The target is a VapC family toxin of a type II toxin-antitoxin system, from an unclassified Brachybacterium.

Target sequence: MMDLLLDTHVIFWMMASPDELSPSTRSVLEDPSSSLWASSASAFEVSQKVRLGKWPQAAPLAWAWTERLHDYGIEDVPLTAQDMAAAGSMNWHHRDPFDRMLCAQAARRGLTLVSADEVFQEVPGLRCMTP

Starting minibinder: MKLTLEEVKEKMAKLYRKYIGSDPEAGDLFVNIIENVARVKGITFKEFALEFIVEHKKYGEENNPDLVKLLKDIADLLDELDEEDDRRYARRRR

Co-folded model of the target and the binder:
């Protein structure tokens, strides 16, 4: 049983391009005993990038974020003030606010972060899984 | 004469590019999302595409007229789909 926090691109790949995920990652994500989570920060990231024209392929996901999560059995993790404070204050030089929010949420809840971005490996004690 | 699922998917990708985004990939990825959600939910392509239309009709009417045009043309296209072809495809994907 794994409790997985999925970064925004992993969620997109699951729905639009599952072949981008490794076979082992697909197996874990499809395992009924896995608990799948998405950050509320990802809802903002996808919606903002679609609005700015930076990620037009994700528009269908942005339009119906909660419905698509529900269809895939992915639970939303709301951002609390404690999450935001931890993200803003963590001793990490990486500046991307979405990455800092994901890291804070995963660490504070004992979730394993699923992300292709190697930068998360810099964070001591954070459990990571490559997609 | 009814269209095969593959023909409907091709036409749907073109409709997406016409109204939402001309990026070559975007239409194909849209169709992939419809297909993959249908698979995960255990329903046919047409069944989920109709759910998608219902889900987005109000939002489109209030906020995105191009989405409304897309949804209307998708509905017309789905009426032309050979439903037996769609059911055969759904069974293969299980």

All structures and binding outcomes here come from computation, and none has been measured.

## Variant 1: V40N

The binder's V40, in helix 2, rests against the target's Y72. Swapping it for asparagine reduces predicted binding. N40 keeps that contact and adds a hydrogen bond to the backbone of target D71, but this probably does not repay the cost of stripping water from a polar amide.

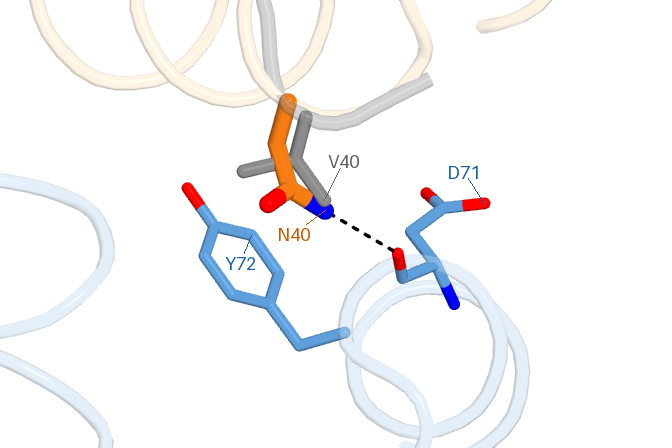
V40N beside target D71 and Y72, with the old side chain gray, the new one orange and target residues blue. Only one of the repeated predictions is pictured each time, with dashes for its possible hydrogen bonds; the text counts only contacts that most of the models share.

## Variant 2: V40I and E55I

Again V40 is changed, now with the binder's E55, which in helix 3 touches target E67 and forms a salt bridge with R68. The pair is predicted to impair binding severely. I40 still meets Y72 and I55 meets E67, but the bridge is gone, as is packing by binder K41 on target D71 and F48 on R68. The missing charge pair is a plausible cause, though neither swap is tested alone.

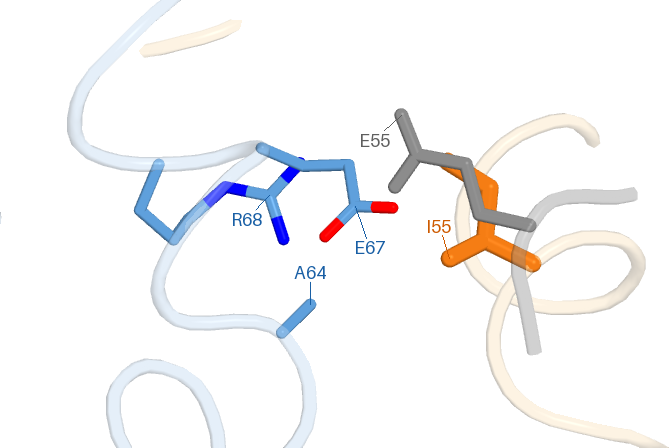
E55I with target A64, E67 and R68.

## Variant 3: I33F

In binder helix 2, I33 lies against target M15, A16 and P60. With phenylalanine here, predicted binding is improved. The ring keeps those neighbors and reaches target L61 and R68, so it likely fills a largely nonpolar hollow more completely. I33F is carried forward.

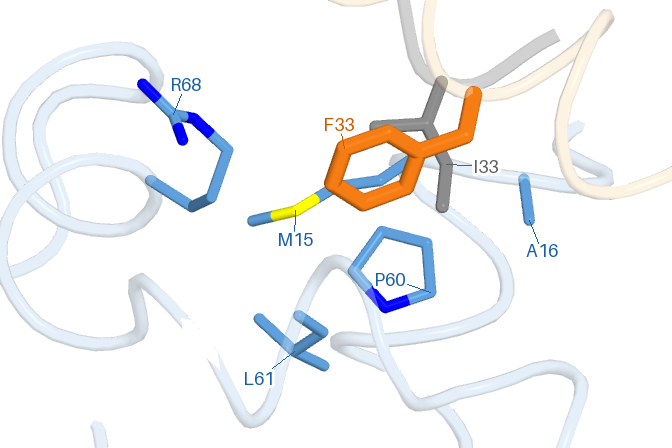
I33F among target M15, A16, P60, L61 and R68.

## Variant 4: L67A

The binder's L67, in helix 4, touches target W63. Shortening it to alanine leaves predicted binding essentially unchanged. A67 still reaches W63, suggesting that leucine's extra carbons add little. The swap is not kept.

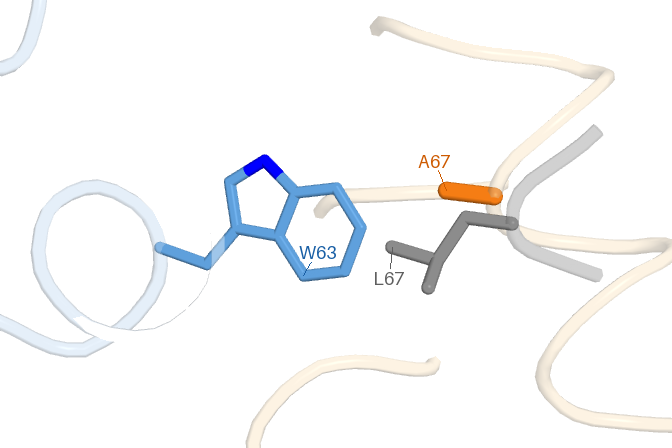
L67A next to target W63.

## Variant 5: F33D and E55D

Aspartate replaces both the binder's F33, in the hollow by target M15 and P60, and E55, the partner of target R68. Predicted binding is greatly reduced. The binder has no reliable modelled placement, so new contacts cannot be read. A charge in a nonpolar site and a shorter reach toward R68 could each contribute.

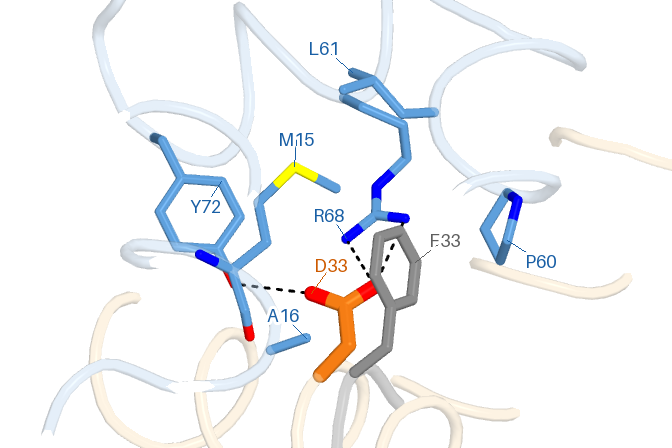
F33D with target M15, A16, P60, L61, R68 and Y72.

## Variant 6: F48Y and F52Y

In binder helix 3, F48 leans on target R68, while F52 covers P60 and W63. Adding a hydroxyl to each ring is predicted to impair binding sharply. Y48 gains a hydrogen bond to R68, but Y52 loses W63, and some packing by binder helices 1 and 2 disappears. One or both hydroxyls may fit poorly in this close-packed region.

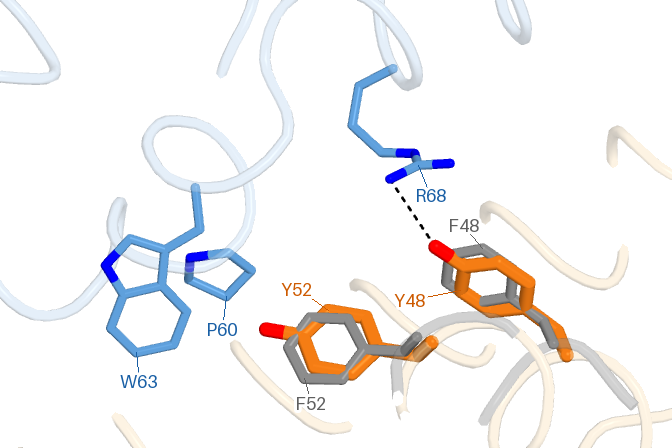
F52Y and F48Y with target P60, W63 and R68.

## Variant 7: H56S

The binder's H56, also in helix 3, sits against target W63. The swap to serine is predicted to improve binding. S56 only grazes W63, while binder Y16 regains contact with that ring and V37 shifts from target R68 to D71 and Y72. A smaller residue may let the surrounding surfaces settle together. The best design so far now carries I33F and H56S.

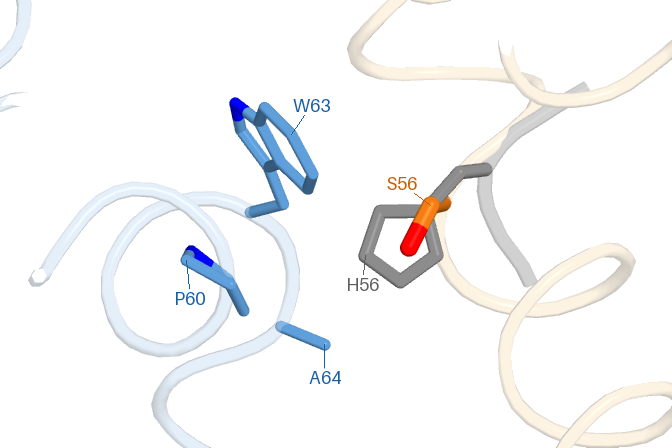
H56S near target P60, W63 and A64.

## Variant 8: F33W and Y59F

Binder F33 now contacts target M15, A16, P60 and R68, and binder Y59, in helix 3, contacts W63. Changing both reduces predicted binding. W33 extends to target F12 and L61, and F59 stays on W63, but binder L29 loses target A16. Tryptophan may crowd the site, although this variant cannot separate the swaps.

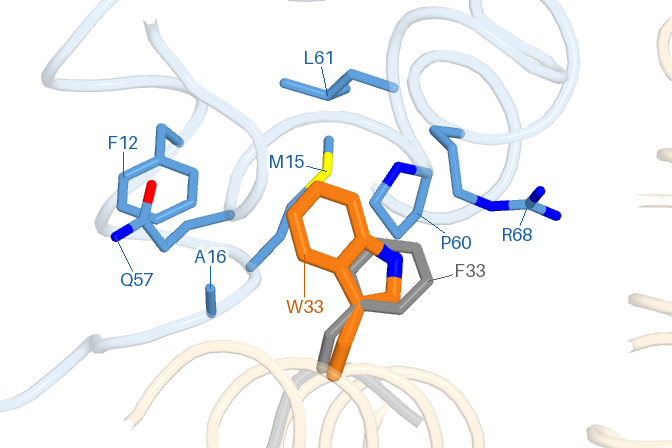
F33W among target F12, M15, A16, Q57, P60, L61 and R68.

## Variant 9: L29D and D66F

The binder's L29, in helix 2, lies on target A16 and Q57, whereas D66, in helix 4, has no consistent target contact. With both swapped, predicted binding falls steeply. D29 trades A16 for target F12, and F66 also makes no steady contact. A carboxylate beside a nonpolar ring could be costly, but an effect of D66F on the binder's fold remains possible.

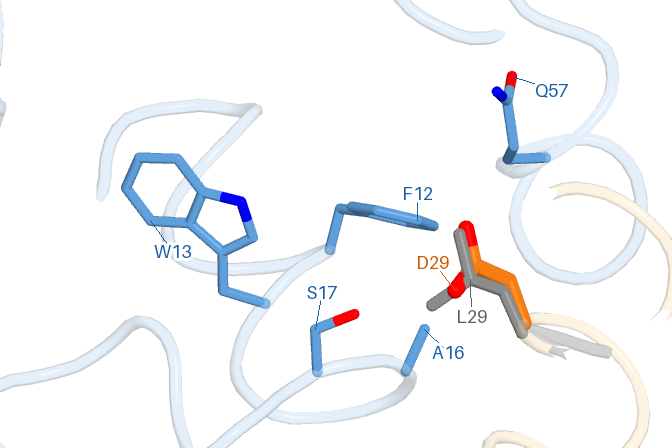
L29D with target F12, W13, A16, S17 and Q57.

## Variant 10: E55K

This swap reverses the charge of binder E55, which touches target E67 and pairs with R68. Predicted binding is much reduced. K55 still touches E67 but cannot bridge to arginine, and binder E51 ends up near the like-charged target D71. Pairing with R68 appears to matter more than offering E67 an opposite charge.

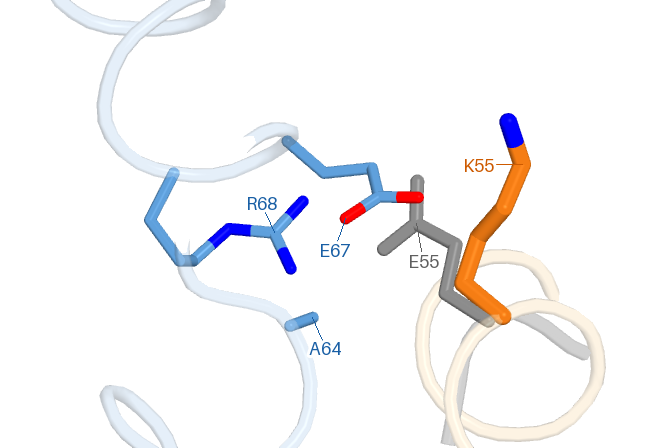
E55K with target A64, E67 and R68.

## Variant 11: N36D

In helix 2, the binder's N36 hydrogen-bonds to the backbone of target M15 and touches P18. Aspartate, despite its similar shape, is predicted to impair binding strongly. D36 bonds to target Y72 instead and gives up both original contacts. The likely reason is that asparagine can donate a hydrogen bond to a backbone carbonyl, while charged aspartate cannot.

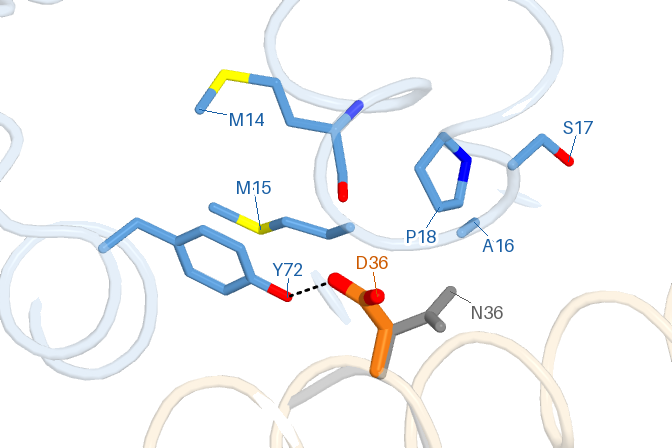
N36D with target M14, M15, A16, S17, P18 and Y72.

## Variant 12: Y16S and F30V

Binder Y16, in helix 1, hydrogen-bonds to the backbone of target P56 and rests on P60 and W63. Binder F30, in helix 2, also meets P60. Shrinking both causes a large drop in predicted binding. S16 has no lasting target contact, and V30 scarcely reaches P60. Aromatic rings stack well on proline, so uncovering P60 and losing the hydrogen bond probably hurt, with each swap's share unknown.

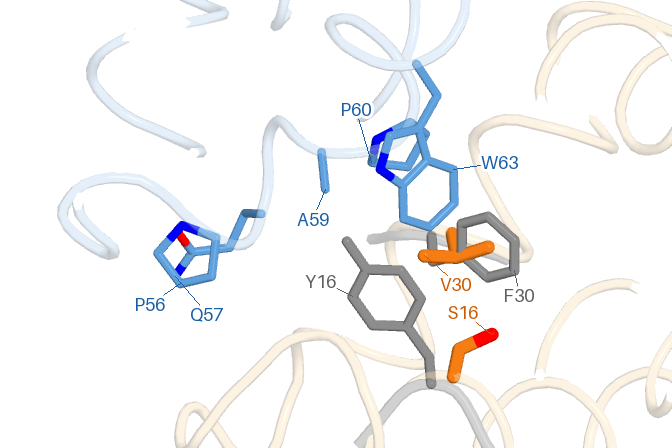
Y16S and F30V with target P56, Q57, A59, P60 and W63.

## Variant 13: L67A and L70F

The binder's helix 4 leucines L67 and L70 both touch target W63. With alanine and phenylalanine in their places, predicted binding is improved. Both new residues contact W63, and binder S56 now packs there too, although Y16 leaves it and binder D23 loses its hydrogen bond to target Q57. Alanine may make room for an aromatic partner for W63. L67A alone was neutral in an earlier design, but L70F is never tested alone, so the gain belongs to the pair. Both are carried forward.

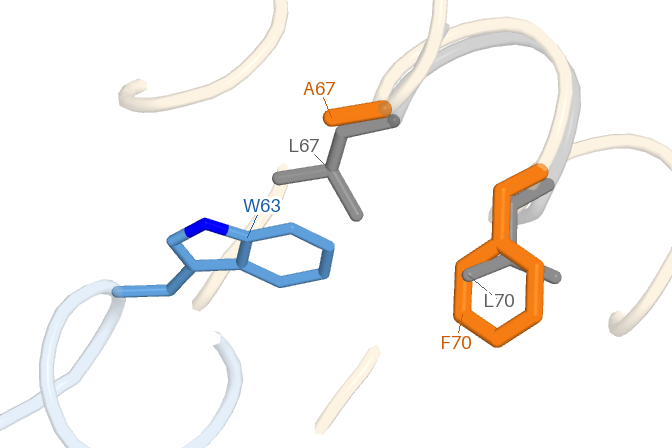
L67A and L70F around target W63.

## Variant 14: S56A

Binder S56, against target W63, loses its hydroxyl in this swap. Predicted binding is about the same. A56 keeps the contact, suggesting that small size matters more here than hydrogen bonding. The best design so far retains serine.

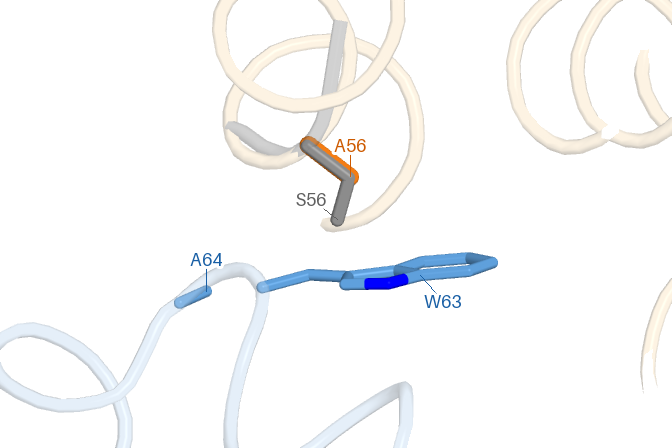
S56A beside target W63 and A64.

## Variant 15: N32K

The binder's N32, in helix 2, only brushes target M15 and A16. Lysine makes no clear difference to predicted binding. K32 is just as loosely engaged, so this position probably lies at the tolerant edge of the interface. N32 stays.

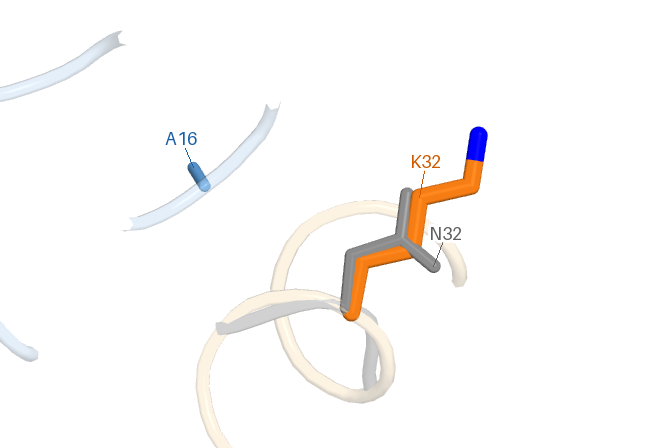
N32K near target A16.

## Variant 16: F33W

Binder F33, on target M15, A16, P60 and R68, now becomes tryptophan with no accompanying swap. This is predicted to impair binding. W33 touches the same residues, and binder L29 again loses target A16, as in variant 8. The larger ring may displace its neighbor, which would make phenylalanine the best fit among the residues tried.

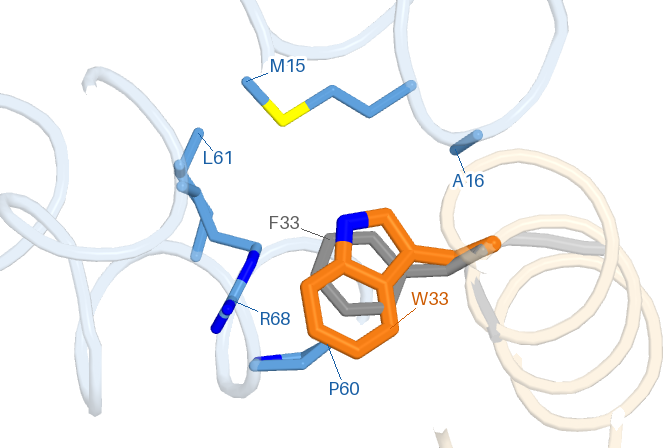
F33W with target M15, A16, P60, L61 and R68.

## The resulting design

The best design overall is variant 13, carrying I33F, H56S, L67A and L70F. Its predicted binding is greatly improved over the start, and its interface is modelled with confidence.

Final sequence: MKLTLEEVKEKMAKLYRKYIGSDPEAGDLFVNFIENVARVKGITFKEFALEFIVESKKYGEENNPDAVKFLKDIADLLDELDEEDDRRYARRRR

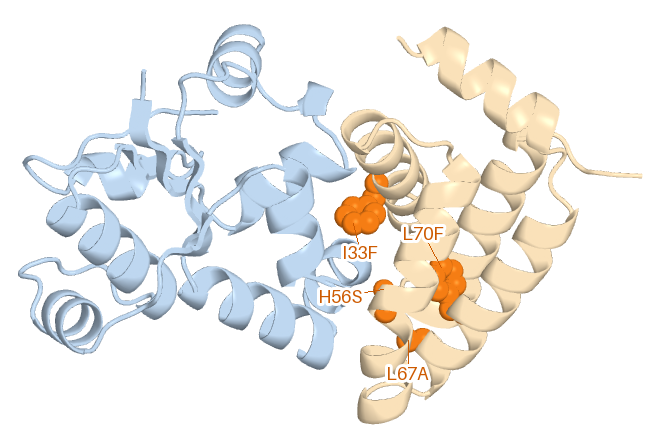
The final complex, with the target pale blue, the binder pale orange and side chains that differ from the start as orange spheres.

The predictions favor close nonpolar packing around the target's M15, A16, P60 and W63. On the binder, that means phenylalanine at 33, leucine at 29, and aromatic rings at 16, 30 and 52 over target P60. Target W63 is best served by a small residue at binder position 56 and the A67 and F70 pair, alongside I20 and Y59. Binder V40 and F48 cover target Y72 and R68. Support for positions 16, 29, 30, 48 and 52 comes only from paired swaps.

The favored polar contacts are specific: binder N36 bonding to the backbone of target M15, and binder E55 pairing with target R68. Binder K41 also bridges to target D71, though it is never varied. The predictions argue against tryptophan at binder position 33, aspartate at 36, asparagine at 40 and lysine at 55. Less directly, they discourage acids at 29 and 33 and tyrosines at 48 and 52 together, even when a new hydrogen bond forms.